Scientist: The target is a bacterial 4-oxalocrotonate tautomerase-like domain-containing protein.

Target sequence: MPMIDVYATAGTFTDPHGLARSLADAVMAVEQVPDIAMFRKNTAAFVHELPSGAISNVDGDRDYVRVQVLTNAGALDRGKQIEVVRQLTDLIAEAGVPAERVWVLLTEAPEGGWGLEGHAHTNAELVAAARAELSAHRADAGR

Starting minibinder: MSAEERARVAAAVAKIEEQLAEIRELIRQLLASGEPVPFNQLILQLLVEYAAEAGKRGLISAEEAYAFLVKAKEQLERELEEQRRRQ

Predicted complex (target, then binder):
């Protein structure tokens, strides 16, 4: 269910929507959750196109790209964290930004801090909803 | 299905059920710690239940399902050991 935010100067990417979808697909694949509507609908990426000069590091460089990945608490173990950073850096690099100018930062919502449809979900509540959807799929398949 | 095939499937189903019982116990221990359970561990429990059912119904081979359950159990054992070290 990760939410992915990419911050880049306007014009950096020729296909921002295609990039956003590729990032969401990659993170969901590394997370290894079931391929069900709940996870597909709620795994998303946002490309924030900023005005020229709105980005700076301490040295005044303007051409960095930041990718922030927000996950459920404990969604990614250490091996998956390494893999997400590698894959997302590669996808941004394929889109034309040198890897040395890419930041990929991983963050977690606190347990119980996942708001969907006005409800702050715990991990247990989210997995219970996923179980219910999988059970409905099996009932439909048996029909 | 031949009698031989039915016996092979029944043996594979029995192995799957044994692994499920061990995995359920590992999840119970993680939940009993009183700390929030990581999302990936609750998802792994869900995937295990799904894979076991698919293997028992022949939607995937029972041997593929069993191999996945063995890997999942090993991962849960490592996570439980790591959790204990942090406490």
């Amino acid at each position: 269910m990760p939410m992915i935010d990419v911050y880049a100067t306007a014009g950096t990417f020729t296909d921002p929507h295609g990039l956003a979808r590729s990032l969401a697909d990659a993170v969901m694949a590394v997370e290894q959750v079931p391929d069900i509507a709940m996870f597909r609908k709620n795994t998303a990426a946002f490309v924030h196109e900023l005005p020229s000069g709105a980005i700076s590091n301490v040295d005044g460089d303007r051409d960095y790209v930041r990718v922030q990945v927000l996950t459920n608490a404990g969604a990614l173990d250490r091996g998956k964290q390494i893999e997400v950073v590698r894959q997302l850096t590669d996808l941004i690099a394929e889109a034309g930004v040198p890897a040395e100018r890419v930041w990929v930062l991983l963050t977690e919502a606190p347990e119980g801090g996942w708001g969907l449809e006005g409800h702050a979900h715990t991990n247990a509540e989210l997995v219970a909803a996923a179980r219910a959807e999988l059970s409905a799929h099996r009932a439909d398949a048996g029909r | 299905m031949s009698a031989e095939e039915r016996a092979r499937v029944a043996a594979a189903v029995a192995k799957i059920e044994e692994q499920l019982a061990e995995i359920r116990e590992l999840i119970r221990q993680l939940l009993a710690s009183g700390e929030p359970v990581p999302f990936n561990q609750l998802i792994l429990q869900l995937l295990v239940e799904y894979a076991a059912e698919a293997g028992k119904r022949g939607l995937i081979s029972a041997e593929e399902a069993y191999a996945f359950l063995v890997k999942a159990k090993e991962q849960l054992e490592r996570e439980l050991e790591e959790q204990r070290r942090r406490q």

Colleague: All the structures and outcomes we discuss come from a structural model, so they are plausible predictions that no measurement has confirmed.

Scientist: What happens when the binder gets F39M and E49F together?

Colleague: Predicted affinity is about unchanged, so the starting design remains the parent. In the binder's second helix, Met39 keeps the old phenylalanine's contacts with target Asn72, Ala75, Asn123, Leu126 and Val127, and its backbone hydrogen bond to Ala73, but misses the target's own Phe39. Binder position 49 gives up a salt bridge to target Arg131, and binder Leu46 loses target Ala130. Methionine may be a passable hydrophobic substitute, though the two effects can't be separated.

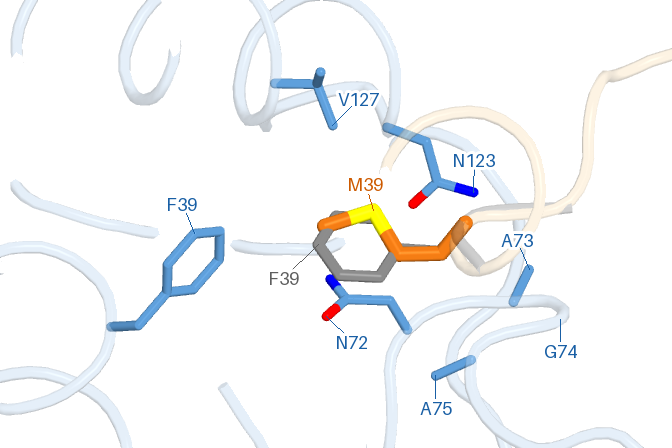
F39M near target Phe39, Asn72, Ala75 and Val127, with the old side chain gray, the new one orange and target residues blue. The close-ups each come from a single predicted structure, whose polar contacts are dashed; the text goes by what most predictions agree on, which may be fewer bonds.

Scientist: And P36Y with F39Q?

Colleague: That candidate is a poorer predicted binder, and the model can't place it reliably. In the parent, loop residue Pro36 rests against target Glu111, while binder Phe39 sits among largely nonpolar groups. A polar glutamine may suit that pocket badly, or losing proline may loosen the loop. We keep the parent.

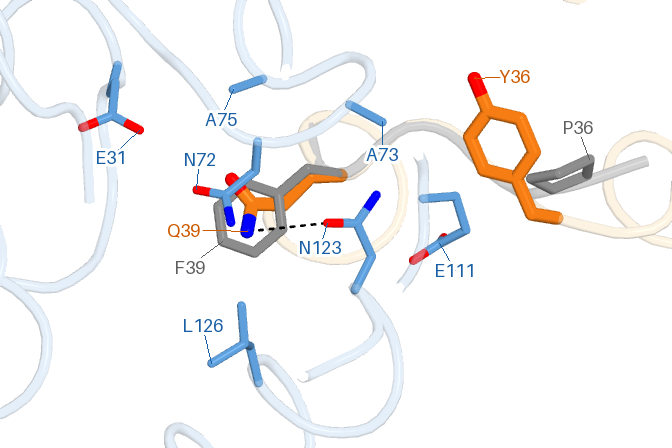
F39Q and P36Y, with target Asn72, Ala75, Glu111 and Leu126.

Scientist: What does N40S do, early in the second helix?

Colleague: It is predicted to strengthen binding, and becomes the parent. Like asparagine, Ser40 touches target Ala75 and shares a backbone hydrogen bond with Gly74, but its side chain also bonds to the Gly74 backbone. Elsewhere, binder Gln75 gains a hydrogen bond to target Asp77, while binder Val37 loses one to target Asn123. A smaller residue may fit better against this target loop.

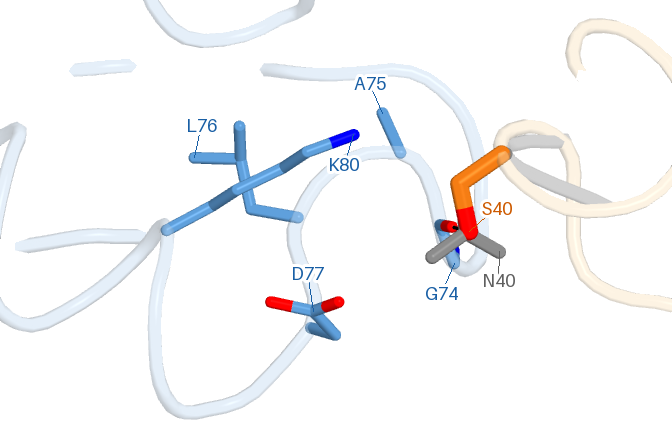
N40S beside target Gly74, Ala75 and Asp77.

Scientist: How does F39Y compare with that new parent?

Colleague: By the model, it is less likely to bind, so it is dropped. Tyr39 retains most of the pocket contacts but loses target Phe39 and the backbone hydrogen bonds to Ala73 and Gly74. Binder Ile43 also leaves target Pro34, and the bond from binder Gln75 to target Asp77 disappears. The added hydroxyl probably lacks room or a partner, and so shifts the ring.

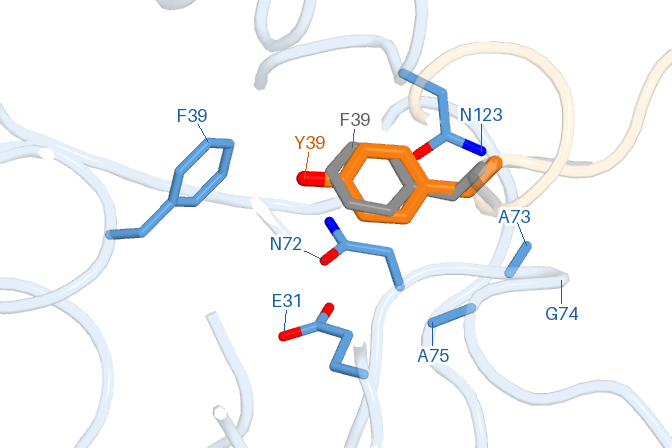
F39Y among target Glu31, Phe39, Ala73 and Gly74.

Scientist: What about E53R, farther along that helix?

Colleague: Predicted affinity decreases, and the parent stays. Binder Glu53 lies against target Arg138, whereas Arg53 finds no lasting partner. Binder Gln75 again loses its bond to target Asp77. Repulsion between the two arginines is a reasonable explanation.

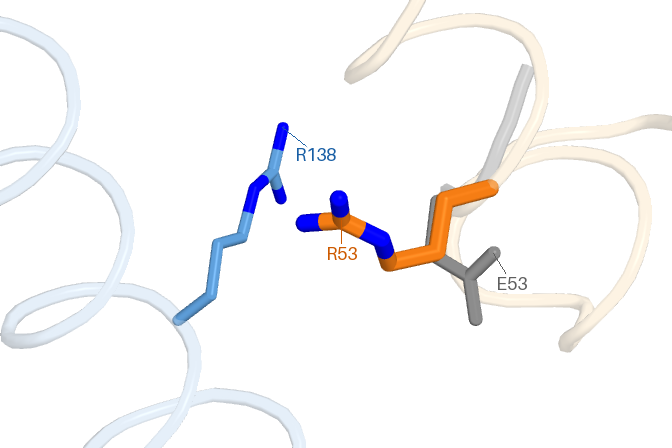
E53R with target Arg138.

Scientist: And L31R, in the first helix?

Colleague: This is a better predicted binder, and we carry it forward. Neither leucine nor arginine makes a steady contact with the target here, so the contacts don't explain the gain.

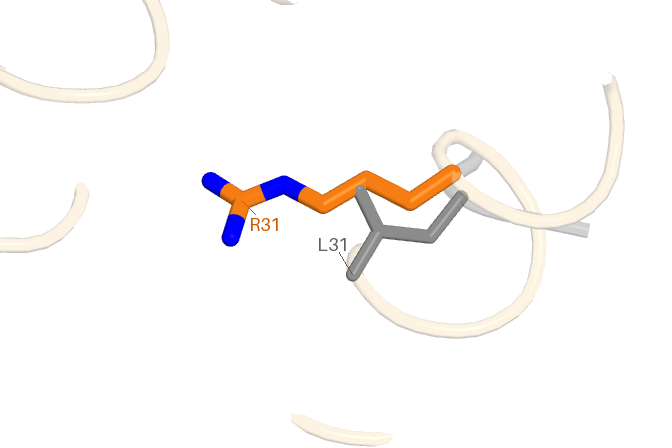
L31R, with no target residue close enough to be drawn.

Scientist: What comes of Y50A?

Colleague: The model finds it about as likely to bind as the parent, which we retain. Binder Tyr50 lies against target Leu134 and Arg138, with a backbone hydrogen bond to the latter, while alanine only grazes them. Two like-charge pairings also vanish: binder Arg57 with target Arg138, and binder Glu79 with target Asp77. Either the ring contributes little, or relief from repulsion offsets its loss.

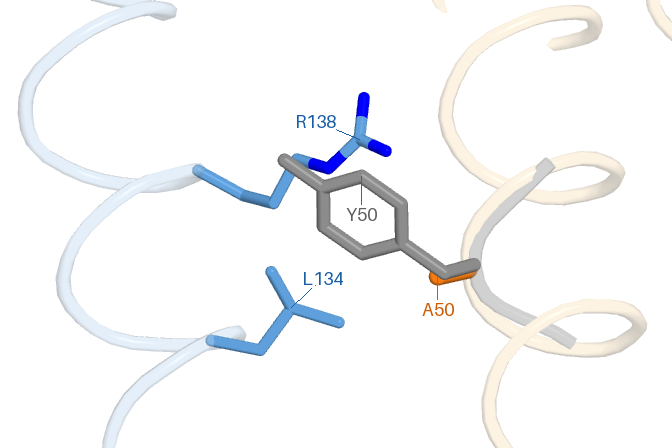
Y50A opposite target Leu134 and Arg138.

Scientist: How does I43P fare?

Colleague: Predicted affinity falls sharply, leaving no dependable bound arrangement, and the parent stands. Binder Ile43 normally nestles against target Val33, Pro34, Phe39 and Val127, a thoroughly hydrophobic patch. Proline has less reach and can't donate a backbone hydrogen bond, so it probably both uncovers the patch and distorts the binding helix.

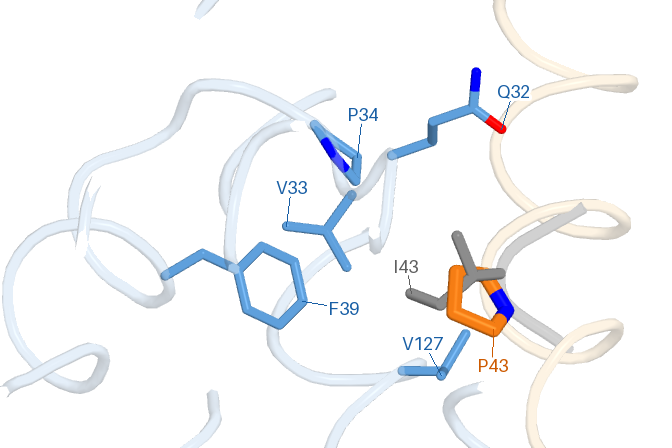
I43P laid onto the parent's pose, with target Val33, Pro34, Phe39 and Val127.

Scientist: What if S40G and L76F come together?

Colleague: The pair is predicted to strengthen binding, and both replacements enter the parent. Gly40 keeps the backbone hydrogen bond with target Gly74, while giving up serine's side-chain bond and its contact with target Ala75. Position 76, in the binder's third helix, has no steady target contact before or after. Neither replacement can take the credit alone, but serine's extra bond looks dispensable.

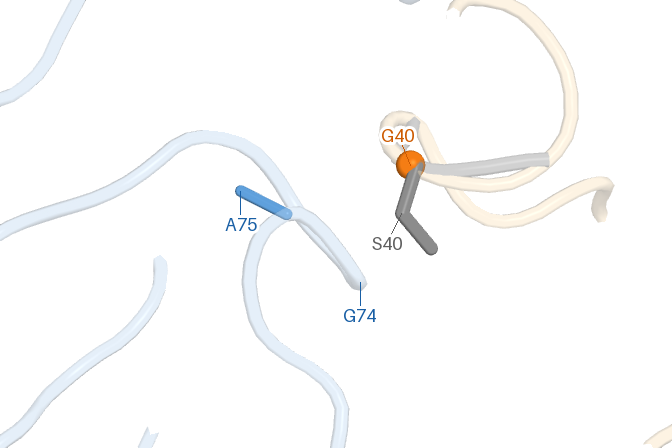
S40G next to target Gly74 and Ala75.

Scientist: What is the effect of L42Q?

Colleague: It makes a poorer predicted binder, so we keep the leucine. Binder Leu42 leans on target Asn123 and Val127, but glutamine reaches only Val127. A branched nonpolar side chain seems to cover this stretch of target helix better than a flexible polar one.

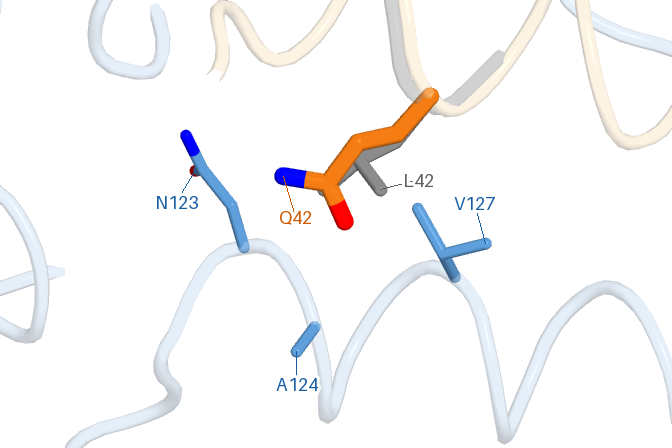
L42Q facing target Asn123, Ala124 and Val127.

Scientist: And V37I combined with E49K?

Colleague: Predicted affinity decreases, and neither is kept. In the binder's loop, Ile37 makes the same backbone hydrogen bond to target Asn123 that valine makes in this parent. Lys49, however, replaces the salt bridge to target Arg131 with adjacent positive charges, and a new bridge from binder Glu53 to target Arg138 doesn't compensate. Since the candidate with Phe49 lost the Arg131 bridge with little effect, I suspect repulsion, though lysine isn't tested alone.

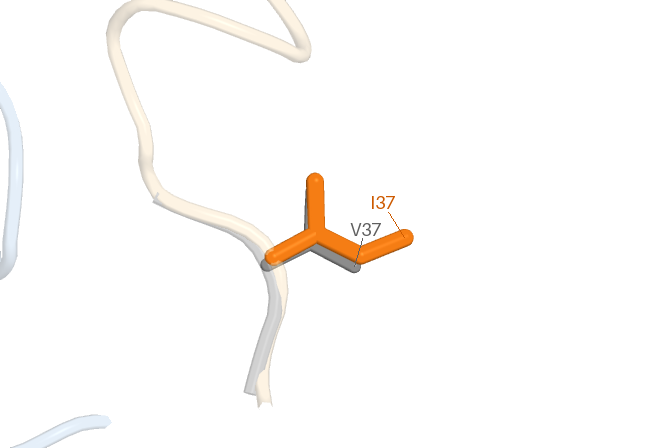
V37I, with no target residue near enough to be shown.

Scientist: What does the model make of E53W?

Colleague: Predicted binding stays about level, and the parent is unchanged. Trp53 lies against target Arg138 much as glutamate does. Taken with the arginine candidate, this suggests that position 53 can do without a negative charge but tolerates a positive one poorly.

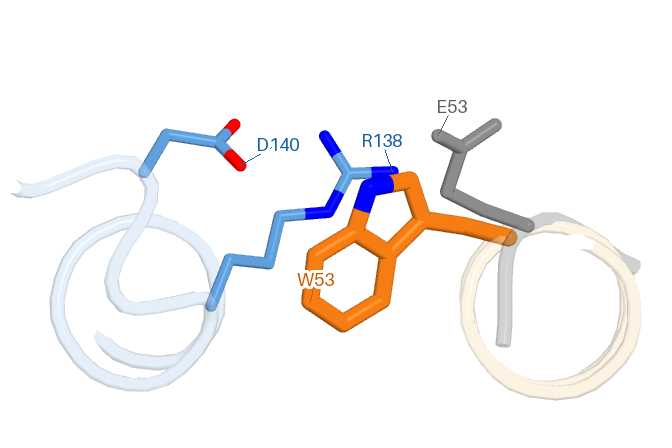
E53W near target Arg138 and Asp140.

Scientist: How about L42Y with L46K?

Colleague: That candidate is far less likely to bind, by the model, and is set aside. Tyr42 loses target Asn123, and Lys46 loses Ala130, Arg131 and Leu134, leaving both touching only Val127. The binder shifts, breaking the backbone bonds from its Val37 to target Asn123 and from its Phe39 to target Ala73. New contacts with target Lys80 and Pro34 don't rescue it. A charge on a hydrophobic surface beside an arginine is a likely problem, and tyrosine's bulk may add to it.

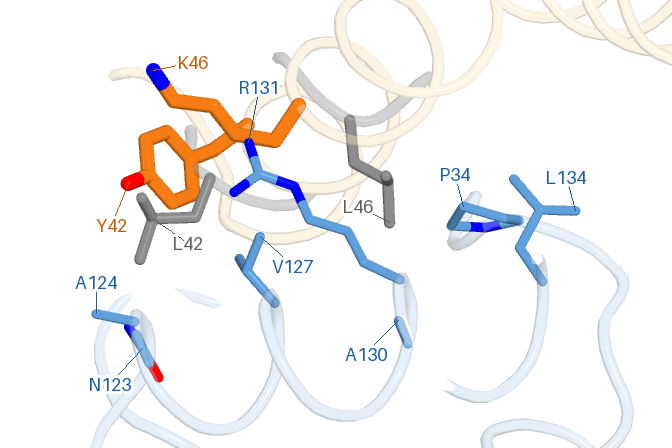
L46K and L42Y along target Asn123, Val127, Ala130, Arg131 and Leu134.

Scientist: And I43L with L46E?

Colleague: Together they are predicted to weaken binding greatly, so the parent holds. Leu43 keeps isoleucine's contacts except for target Pro34. Glu46 still touches target Val127 and forms a salt bridge with Arg131, but loses Ala130 and Leu134. Meanwhile, binder Glu49 loses its own bridge to Arg131, and binder Val37 its bond to target Asn123. The design seems to swap one salt bridge for another while sacrificing hydrophobic cover, although Leu43 may share the blame.

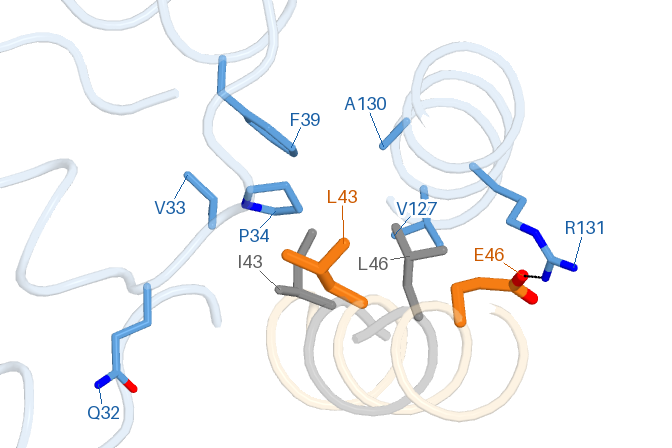
I43L and L46E, with target Val33, Pro34, Val127 and Arg131.

Scientist: What happens with L26V and R86M?

Colleague: Predicted affinity increases, and this candidate becomes the parent. The positions lie in the binder's first and third helices, and neither holds a steady target contact before or after. Elsewhere, binder Pro36 gains contact with target Glu111, and binder Arg78 and Glu82 with target Asp77. The effect may be indirect, through how the helices settle, and can't be assigned to either replacement.

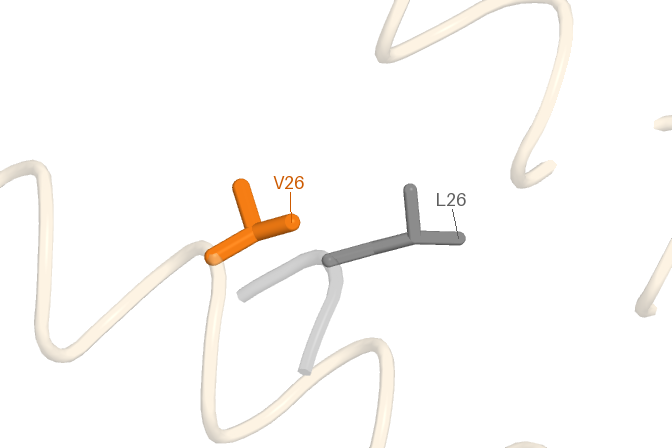
L26V with the old binder laid onto the new pose, and no target residue close enough to be drawn.

Scientist: What about F39S?

Colleague: It is a much poorer predicted binder, with no trustworthy placement on the target, so phenylalanine stays. In the parent, that ring bridges the target loop at Asn72 and Ala75 and the helix carrying Asn123, Leu126 and Val127. Small, polar serine would presumably leave the space between them empty.

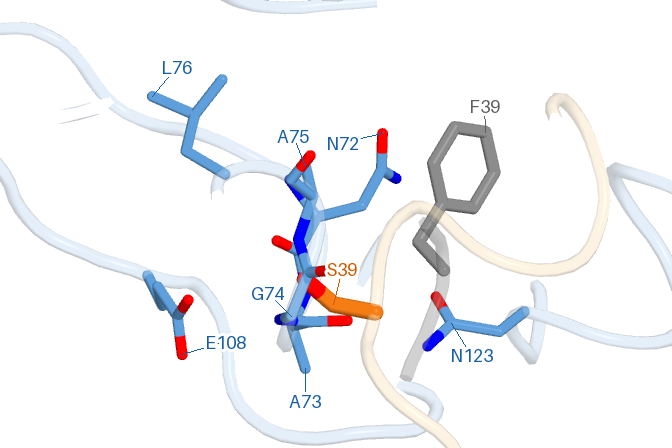
F39S laid onto the parent's pose, with target Asn72, Ala73, Ala75 and Asn123.

Scientist: And L46R?

Colleague: Predicted affinity drops steeply, the model settles on no convincing complex, and the parent is kept. Binder Leu46 spans target Val127, Ala130, Arg131 and Leu134. Arginine would put a charge on that mostly nonpolar surface, next to another arginine. This single replacement supports what the lysine and glutamate candidates suggest: the position needs a hydrophobic side chain.

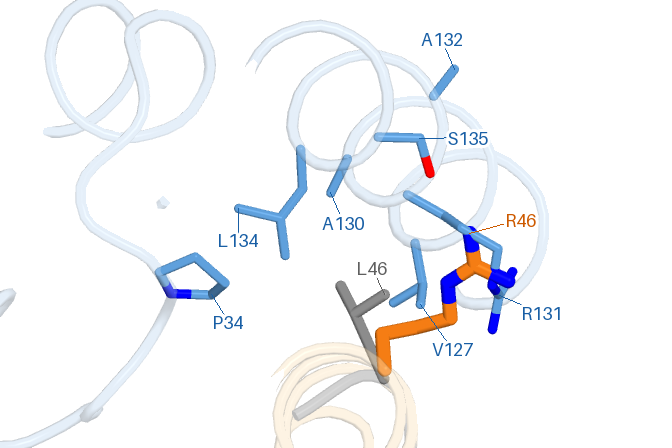
L46R laid onto the parent's pose, with target Val127, Ala130, Arg131 and Leu134.

Scientist: Which design comes out best overall?

Colleague: The one carrying L26V, L31R, N40G, L76F and R86M. It is a far better predicted binder than the start, with a confidently modelled interface, although only position 40 among those touches the target steadily.

Its sequence is: MSAEERARVAAAVAKIEEQLAEIREVIRQLRASGEPVPFGQLILQLLVEYAAEAGKRGLISAEEAYAFLVKAKEQFERELEEQRRMQ

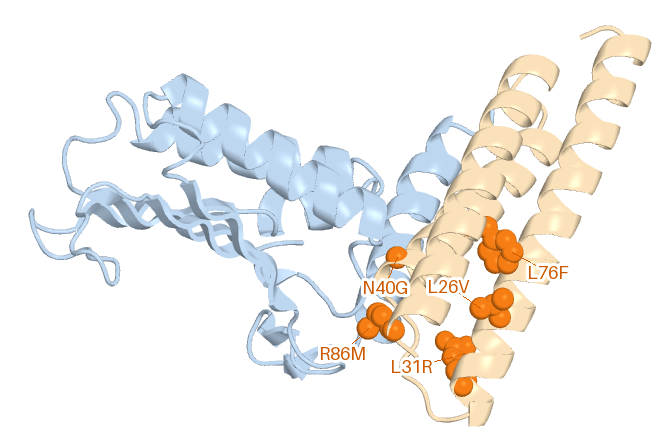
The whole final complex, with the target pale blue, the binder pale orange and side chains that differ from the start as orange spheres.

Scientist: So what does this target want from a binder?

Colleague: The predictions favor an intact helix with a hydrophobic face. Binder Phe39 fills the pocket by target Ala75 and Leu126, Ile43 covers target Val33, Pro34 and Phe39, and Leu42 and Leu46 lie along the target helix around Val127. Methionine may serve at 39. Position 40 does best small, with its backbone bonded to target Gly74.

Toward the edge, binder Glu49 pairs with target Arg131 but may be replaceable, while 50 accepts alanine and 53 tryptophan. The predictions argue against polar side chains at 39 and 42, even tyrosine at 39, as well as proline at 43 and either charge at 46. They also disfavor positive charge at 53, and probably at 49, where the binder faces the target's arginines.